Sequence variants of a nanobody against ribosomal protein bL20

The binder covers a mostly helical surface in the C-terminal part of large ribosomal subunit protein bL20 from Thermosipho africanus. One helix presents a row of charged and polar side chains, while neighbouring helix and loop residues form a hydrophobic patch. The binder is a 122-residue nanobody (VHH) that meets this surface with all three complementarity-determining regions (CDRs). All structures and effects on binding described here are computed estimates, presumably reasonable, and none is a measurement.

Target sequence: MRVKNAVNAKKKRRKILKAVKGYHGALSRRYRLAKQAYIKAKKHAYVGRKLKKRDFRKLWITRINIAARNEGLKYNELIHGLKLAGVAINRKMLSELAVNDPESFKEYVNIAKQAIGK

Starting nanobody: QVQLVESGGGMVQPGGSLRLSCAASGFNFDVFSMSWVRRAPGKGPEWVSTILGISGRTYYADSVKGRFTISRDNAKNTLYLQMNSLKPEDTALYYCARALPLSTGRFLFDHWGQGTQVTVSS

Structure prediction before any mutation:
């Protein structure tokens, strides 16, 4: 039984795409720093678009790698272990979990650790 | 190979209780999230509850909150669903499923059991 419809599958991704729209703050000098932190934390829409799709993939991988190392695993080990365990999840979703749902991210790390014997 | 075997179903009167069990084998149970999904007569699958493998955090459908409790025993590789205050609309075939988190509160189910029947009637 394929349970793609279980709660999930199809209708999820759009949340990510929409969450990036709130870039409106304009600030003074601390302005520059607060704006940078603001923009940096909420990159997307008009400026984030310049990060290009290729750069988004690098960002995802960087986030995943940092989160995985905090759990004792390298990025390559995580990806390899998940493949060995037969778990299909893309880097975009892993990156989202690493940032927004660390508990779920830990599950993937531990699945991979067990699959590779760590 | 992944196997999930449900048990504990049966007939019960409205307001009664049942405890479902699911024996898991063929994978590292304690690192995987697990869910209960039910299928009522003439309806499609309905997610009931999920418990995360690592954190043990639980999630429930609104229709069962406060009445059902999901739990697991990693030493026995067993998933449980305590169902209290049962209603006729809880009548369904209950499946144990292995869950993969997709986002907070959303899951993909990649393996299922055969189900155990729960019937709530006078």
């Amino acid at each position: 039984m394929r349970v793609k419809n279980a709660v999930n599958a199809k209708k999820k991704r759009r949340k990510i795409l929409k969450a990036v729209k709130g870039y409106h703050g304009a600030l003074s000098r601390r302005y520059r720093l607060a704006k940078q932190a603001y923009i940096k934390a909420k990159k997307h829409a008009y400026v984030g678009r310049k990060l290009k799709k290729r750069d988004f993939r690098k960002l995802w991988i960087t986030r995943i790698n940092i989160a995985a190392r905090n759990e004792g695993l390298k990025y390559n080990e995580l990806i390899h272990g998940l493949k060995l365990a037969g778990v299909a999840i893309n880097r975009k979703m892993l990156s989202e979990l690493a940032v927004n749902d660390p508990e779920s991210f830990k599950e993937y790390v531990n699945i991979a650790k067990q699959a590779i014997g760590k | 190979q992944v196997q999930l075997v449900e048990s504990g179903g049966g007939m019960v009167q409205p307001g009664g209780s049942l405890r479902l069990s699911c024996a898991a084998s063929g994978f590292n149970f304690d690192v995987f999230s697990m869910s209960w999904v039910r299928r009522a007569p003439g309806k499609g699958p309905e997610w009931v509850s999920t418990i995360l493998g690592i954190s043990g955090r639980t999630y429930y459908a609104d229709s069962v909150k406060g009445r059902f409790t999901i739990s697991r025993d990693n030493a026995k590789n067993t998933l449980y669903l305590q169902m209290n205050s049962l209603k006729p609309e809880d009548t369904a075939l209950y499946y144990c499923a292995r869950a993969l988190p997709l986002s907070t509160g959303r899951f993909l189910f990649d393996h299922w059991g055969q189900g155990t029947q729960v019937t709530v009637s006078s």

Numbering is sequential along each chain and follows no antibody scheme. In the starting model, CDR1 lies against target Val87, Asn110, Ile111 and Gln114 and hydrogen-bonds to Glu107. CDR2 meets target Glu103, Glu107 and Asn110, and CDR3 reaches target Val87, Met93, Asp101, Ser104, Glu107 and Tyr108. Each step edits the best design so far, called the template, and is compared with it. Edited residues always belong to the binder.

1. The variant with valine in place of Phe109, in CDR3, is predicted to bind about as well as the template. The phenylalanine has no stable target contact, whereas the valine rests against target Val3 and shares a backbone hydrogen bond with it. Binder Val37, Arg39 and Pro45 also gain contacts with the target's N-terminus, and binder Ile54 loses its packing against target Glu107. The added contacts bring no net benefit, and the edit is not kept.

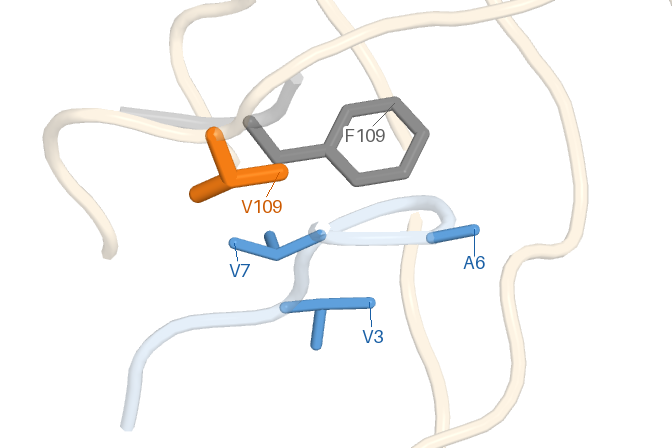
Valine in place of Phe109 with target Val3, Ala6 and Val7; in the close-ups, the old side chain is gray, the new one orange and the target residues blue. Throughout, dashed lines are the polar contacts of just the one model drawn; the text goes by what most predictions agree on, which may be fewer bonds.

2. With threonine in place of Ile54, in CDR2, the binder's hold on the target is expected to tighten greatly. Isoleucine packs against target Glu107 and Asn110, while threonine only grazes these residues and Lys106. A smaller, polar side chain may suit this charged helix face in the present template, but the contacts do not explain so large a gain. This variant becomes the template.

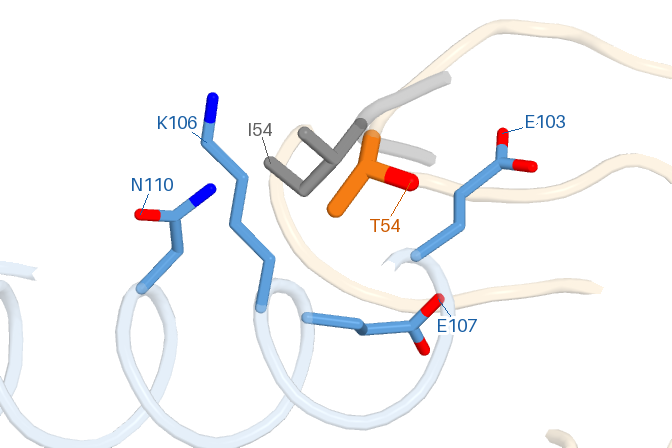
Threonine in place of Ile54 with target Glu103, Lys106, Glu107 and Asn110.

3. This step concerns methionine in place of Phe32, in CDR1, and arginine in place of Gly53, in CDR2: predicted binding worsens sharply. In the template, Phe32 covers target Val87 and Ile111, and Gly53 lies just within reach of target Glu107. The variant cannot be placed reliably on the target. Loss of the aromatic ring and crowding by the arginine are both plausible causes, but their effects cannot be separated. Neither edit is kept.

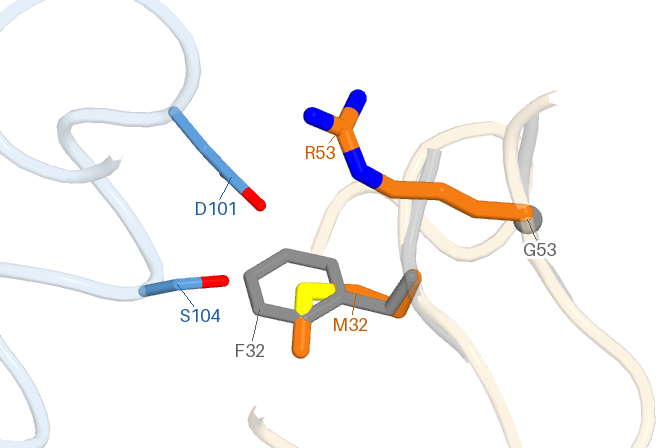
Methionine in place of Phe32 and arginine in place of Gly53 with target Asp101 and Ser104, the old binder superposed on the new pose.

4. According to the structural model, asparagine in place of Thr54 leaves binding essentially unaffected. Where threonine makes only glancing contacts, asparagine hydrogen-bonds to the backbone of target Glu103. Binder Ser55 meanwhile loses its hydrogen bond to the same glutamate, so one bond may simply offset the other. The template retains Thr54.

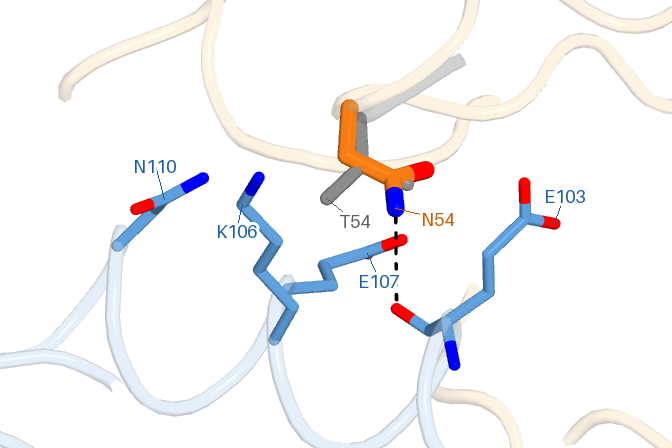
Asparagine in place of Thr54 with target Glu103, Lys106, Glu107 and Asn110.

5. Arginine in place of Thr54 yields a binder predicted to grip the target far less firmly than the template does. Threonine sits lightly against target Lys106, Glu107 and Asn110, but the arginine variant has no dependable binding geometry. A long cationic side chain may be hard to accommodate near Lys106, although no modelled contact establishes this. The edit is dropped.

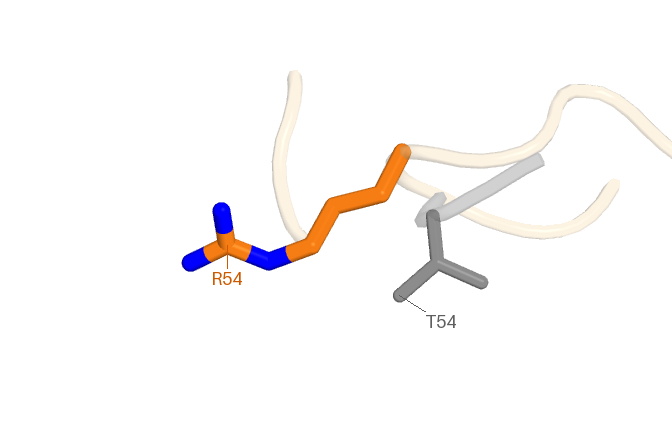
Arginine in place of Thr54, the old binder superposed on the new pose, with no target residue near enough to be drawn.

6. What glutamine in place of Asp110, in CDR3, does to predicted binding is reduce it greatly. The aspartate scarcely reaches target Gly86, whereas glutamine hydrogen-bonds to the backbone of this loop residue. Binder Thr54 gains a hydrogen bond to the backbone of target Glu107, and binder Ser55 and Arg57 settle against target Glu103. The only loss is the packing of binder Val31 against target Gln114, so the contacts do not account for the result. Asp110 stays.

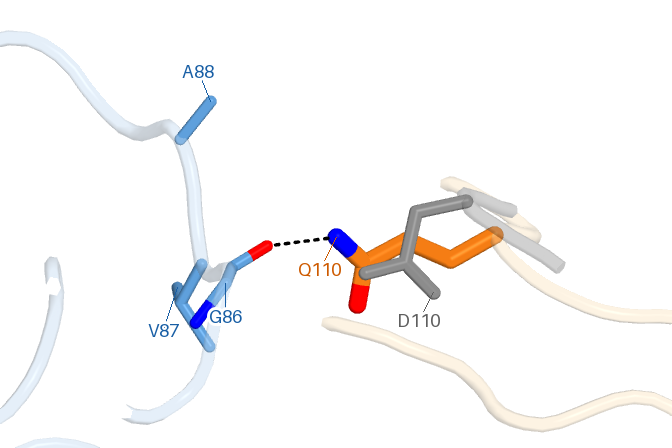
Glutamine in place of Asp110 with target Gly86, Val87 and Ala88.

7. The variant with methionine in place of Asp30, in CDR1, is predicted to be a far worse binder than the template. The aspartate only brushes target Gln114, yet the variant's position on the target is uncertain. So slight a contact does not explain the loss; the aspartate may instead support the shape of CDR1. The template is unchanged.

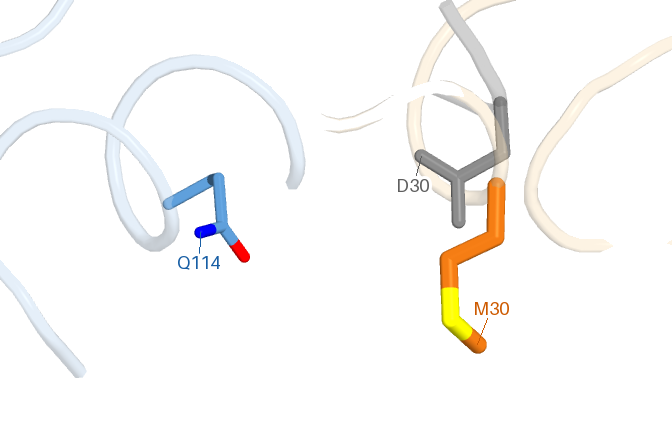
Methionine in place of Asp30 with target Gln114.

8. With asparagine in place of Thr54, in CDR2, and glycine in place of Ser103, in CDR3, the binder's hold is expected to tighten. Asn54 keeps the light contacts of threonine and adds one with target Glu103. Gly103, like the serine, merely skims target Leu97 and Asp101. Because asparagine alone is neutral in step 4, the gain probably depends on the glycine, by itself or in combination. The contacts offer no clear cause, though greater backbone freedom could help CDR3 settle. Both edits are carried forward.

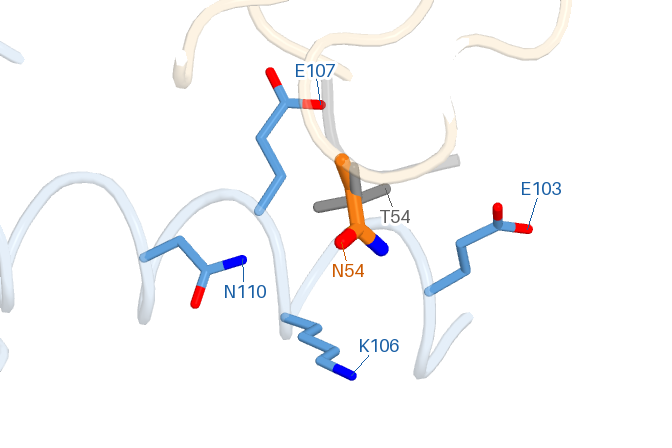
Asparagine in place of Thr54 with target Glu103, Lys106, Glu107 and Asn110.

9. The edits examined here are threonine in place of Val31, in CDR1, and histidine in place of Pro101, in CDR3: computed binding worsens greatly. Val31 lies against target Asn110, Ile111 and Gln114. Pro101 nestles among target Ser104, Glu107 and Tyr108, and its backbone hydrogen-bonds to the tyrosine. No reliable complex emerges for the variant. Added polarity beside target Ile111 or added bulk at the proline site could be responsible, and neither edit is kept.

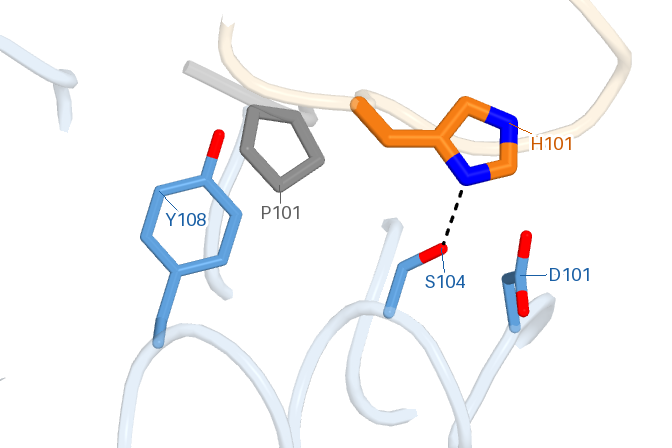
Histidine in place of Pro101 with target Asp101, Ser104 and Tyr108, the old binder superposed on the new pose.

10. In the model, lysine in place of Ser55, in CDR2, together with alanine in place of Pro101 strongly decreases binding. The edits remove the serine that hydrogen-bonds to target Glu103 and the ring that fits against target Ser104, Glu107 and Tyr108. The variant's binding mode is unresolved. Steps 9 and 10 together suggest that the proline matters, but neither tests it alone. Ser55 and Pro101 remain.

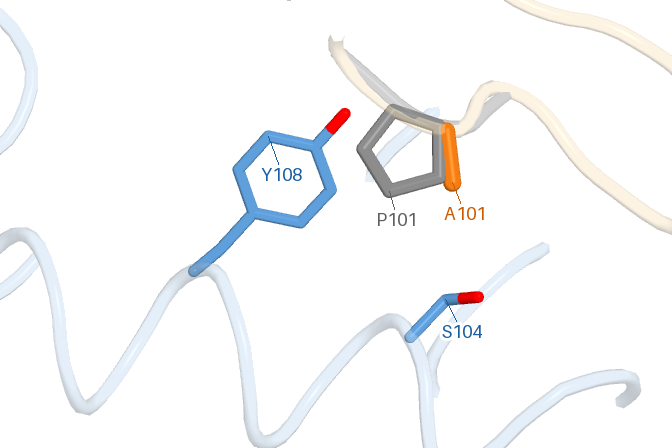
Alanine in place of Pro101 with target Ser104 and Tyr108, the old binder superposed on the new pose.

11. Arginine in place of Leu52, in CDR2, yields a binder predicted to grip the target more firmly. Leucine hardly reaches target Glu103. Arginine lies along that residue, forms salt bridges with both Glu103 and Glu107, and hydrogen-bonds to target Ser104. Exchanging a hydrophobic side chain for a hydrogen-bond donor plausibly suits this acidic patch, although the gain need not come from the charge itself. Arg52 enters the template.

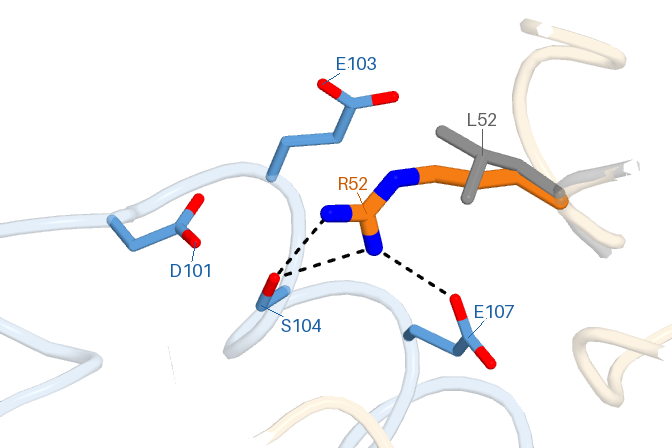
Arginine in place of Leu52 with target Asp101, Glu103, Ser104 and Glu107.

12. What valine in place of Leu100, in CDR3, does to predicted binding is essentially nothing. Both side chains pack against target Val87 and Tyr108, which suggests that this hydrophobic patch accepts either size. The hydrogen bond from binder Ser55 to target Glu103 and the contact of binder Leu102 with target Met93 disappear without evident cost. The template retains Leu100.

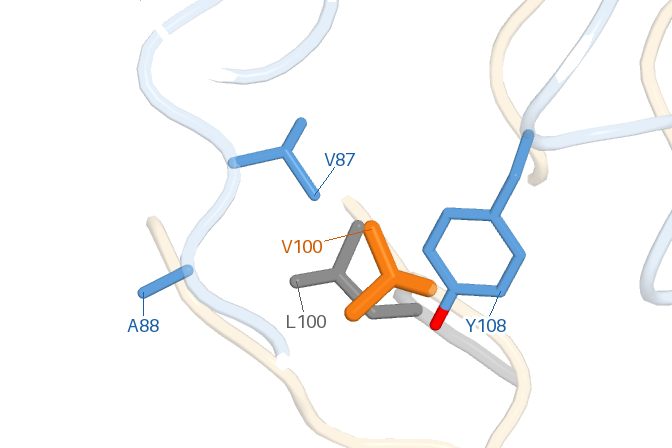
Valine in place of Leu100 with target Val87, Ala88 and Tyr108.

13. The variant with tyrosine in place of Ser33, in CDR1, is predicted to bind far worse than the template. Serine hydrogen-bonds to target Glu107 through both backbone and side chain, whereas tyrosine only leans against it. Binder Asn28, Val31 and Arg52 also lose packing against target Gln114, Asn110 and Glu103, respectively. The bulky ring probably disturbs a close polar fit, and a new hydrogen bond from binder Arg98 to the backbone of target Ala85 does not compensate. Ser33 stays.

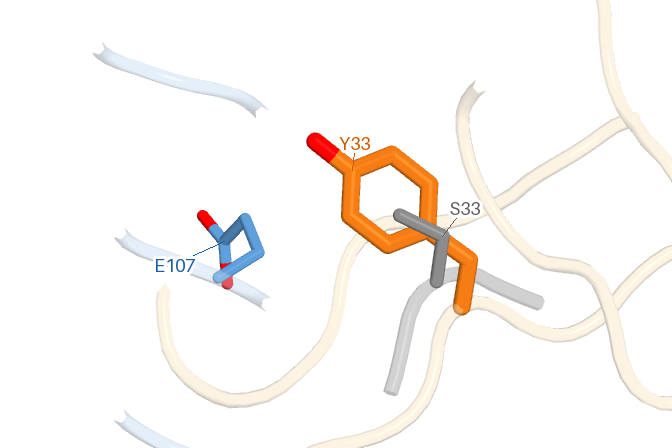
Tyrosine in place of Ser33 with target Glu107.

14. With serine in place of Arg52, the binder's hold is expected to stay about the same. Serine gives up the arginine's salt bridges and hydrogen bond and only grazes target Glu107. Binder Ser55 and Arg57 lose their bonds to target Glu103, and binder Asn28 no longer packs against target Gln114. Binder Asn54, however, now hydrogen-bonds to Glu103 and rests against target Lys106 and Glu107. This rearrangement may make up for the losses, and the salt bridges appear dispensable. The template retains Arg52.

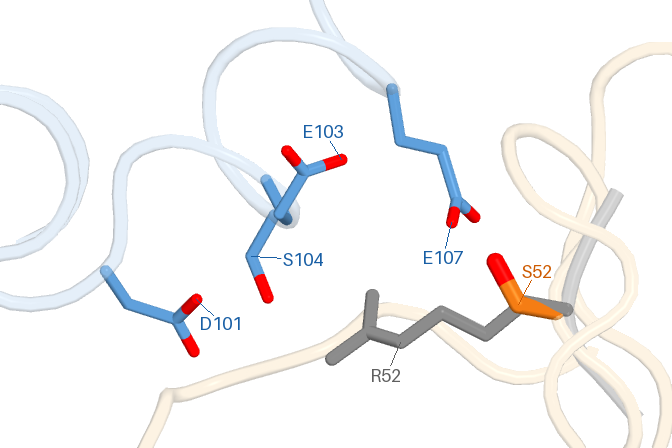
Serine in place of Arg52 with target Asp101, Glu103, Ser104 and Glu107.

15. This step concerns histidine in place of Arg52: modelled binding worsens. Like serine, histidine makes only marginal contact with target Glu107, and binder Asn28 again loses its packing against target Gln114. Here binder Asn54 gains nothing to replace the arginine's interactions, which may explain the difference from step 14. The edit is dropped.

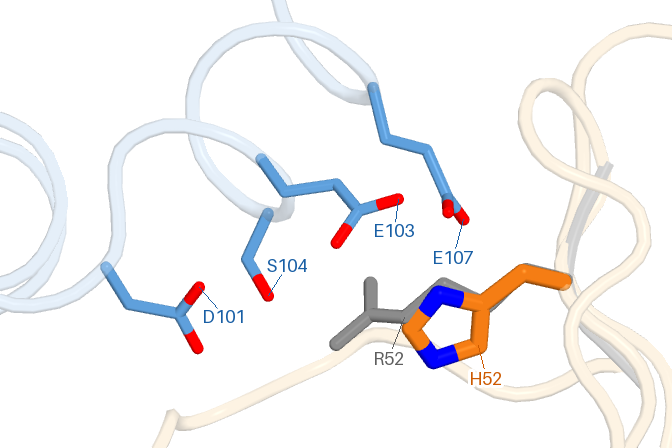
Histidine in place of Arg52 with target Asp101, Glu103, Ser104 and Glu107.

16. According to the model, glutamate in place of Asn54 leaves binding largely unaffected. Asparagine lightly touches target Lys106, Glu107 and Asn110, while glutamate forms a salt bridge with Lys106 and a hydrogen bond to Asn110. The cost of desolvating a carboxylate, or of placing it near the target's glutamates, may cancel these gains. Asn54 stays.

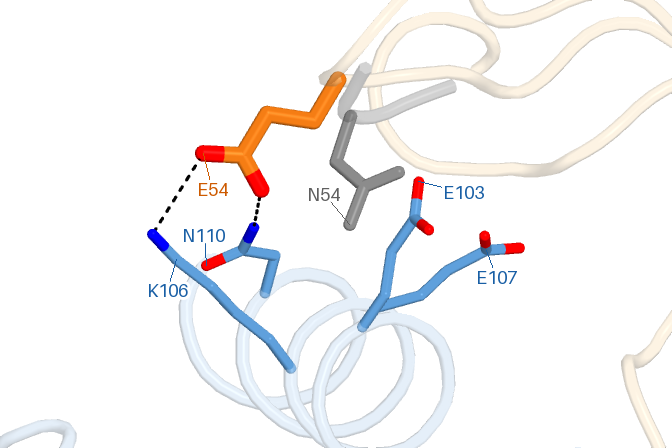
Glutamate in place of Asn54 with target Glu103, Lys106, Glu107 and Asn110.

17. Isoleucine in place of Asn54 yields a binder predicted to grip about as firmly as the template. Isoleucine packs against target Asn110, which asparagine only brushes. Binder Asn28 and Val31 lose packing against target Gln114 and Asn110, respectively, and binder Ser55 loses its hydrogen bond to target Glu103. Since replacing this same isoleucine gives a large gain in step 2, the effect of position 54 seems to depend on the rest of the binder, which now includes Arg52 and Gly103. The edit is not kept.

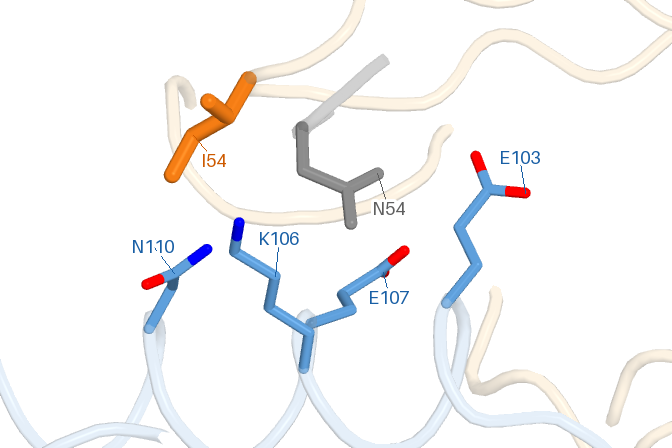
Isoleucine in place of Asn54 with target Glu103, Lys106, Glu107 and Asn110.

The best design overall is the template from step 11, with arginine in place of Leu52, asparagine in place of Ile54 and glycine in place of Ser103. It is predicted to bind far better than the starting nanobody, and its interface is modelled with confidence.

Final nanobody: QVQLVESGGGMVQPGGSLRLSCAASGFNFDVFSMSWVRRAPGKGPEWVSTIRGNSGRTYYADSVKGRFTISRDNAKNTLYLQMNSLKPEDTALYYCARALPLGTGRFLFDHWGQGTQVTVSS

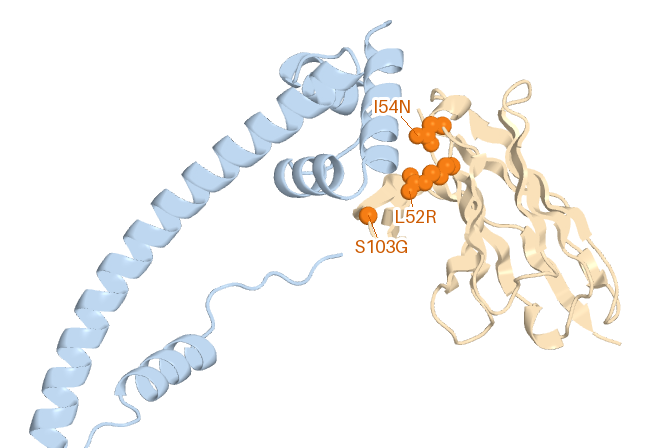
The whole final complex, with the target pale blue, the binder pale orange and the side chains that differ from the start shown as orange spheres.

The predictions favor a binder that covers the target's hydrophobic patch with nonpolar side chains and offers hydrogen-bond donors to its Glu103 and Glu107. Binder Val31 and Phe32 cover target Ile111, Phe32 and Leu100 share target Val87, and Leu100 and Pro101 meet target Tyr108. Valine serves equally at position 100, while the contact of binder Leu102 with target Met93 appears less important. On the polar side, the predictions favor the small Ser33 against target Glu107, and arginine or serine at position 52 over leucine or histidine. Binder Ser55 and Arg57 add bonds to target Glu103 that seem replaceable. Glycine is favored at binder position 103 alongside Asn54, and with Arg52 and Gly103 present, position 54 also accepts glutamate or isoleucine.

The predictions disfavor tyrosine at binder position 33, arginine at 54, methionine at 30 and glutamine at 110, even though the two aspartates replaced hardly touch the target. They also argue for keeping Val31, Phe32, Gly53 and especially Pro101, although these are edited only in pairs. Additional contacts alone are a poor guide to predicted binding on this surface.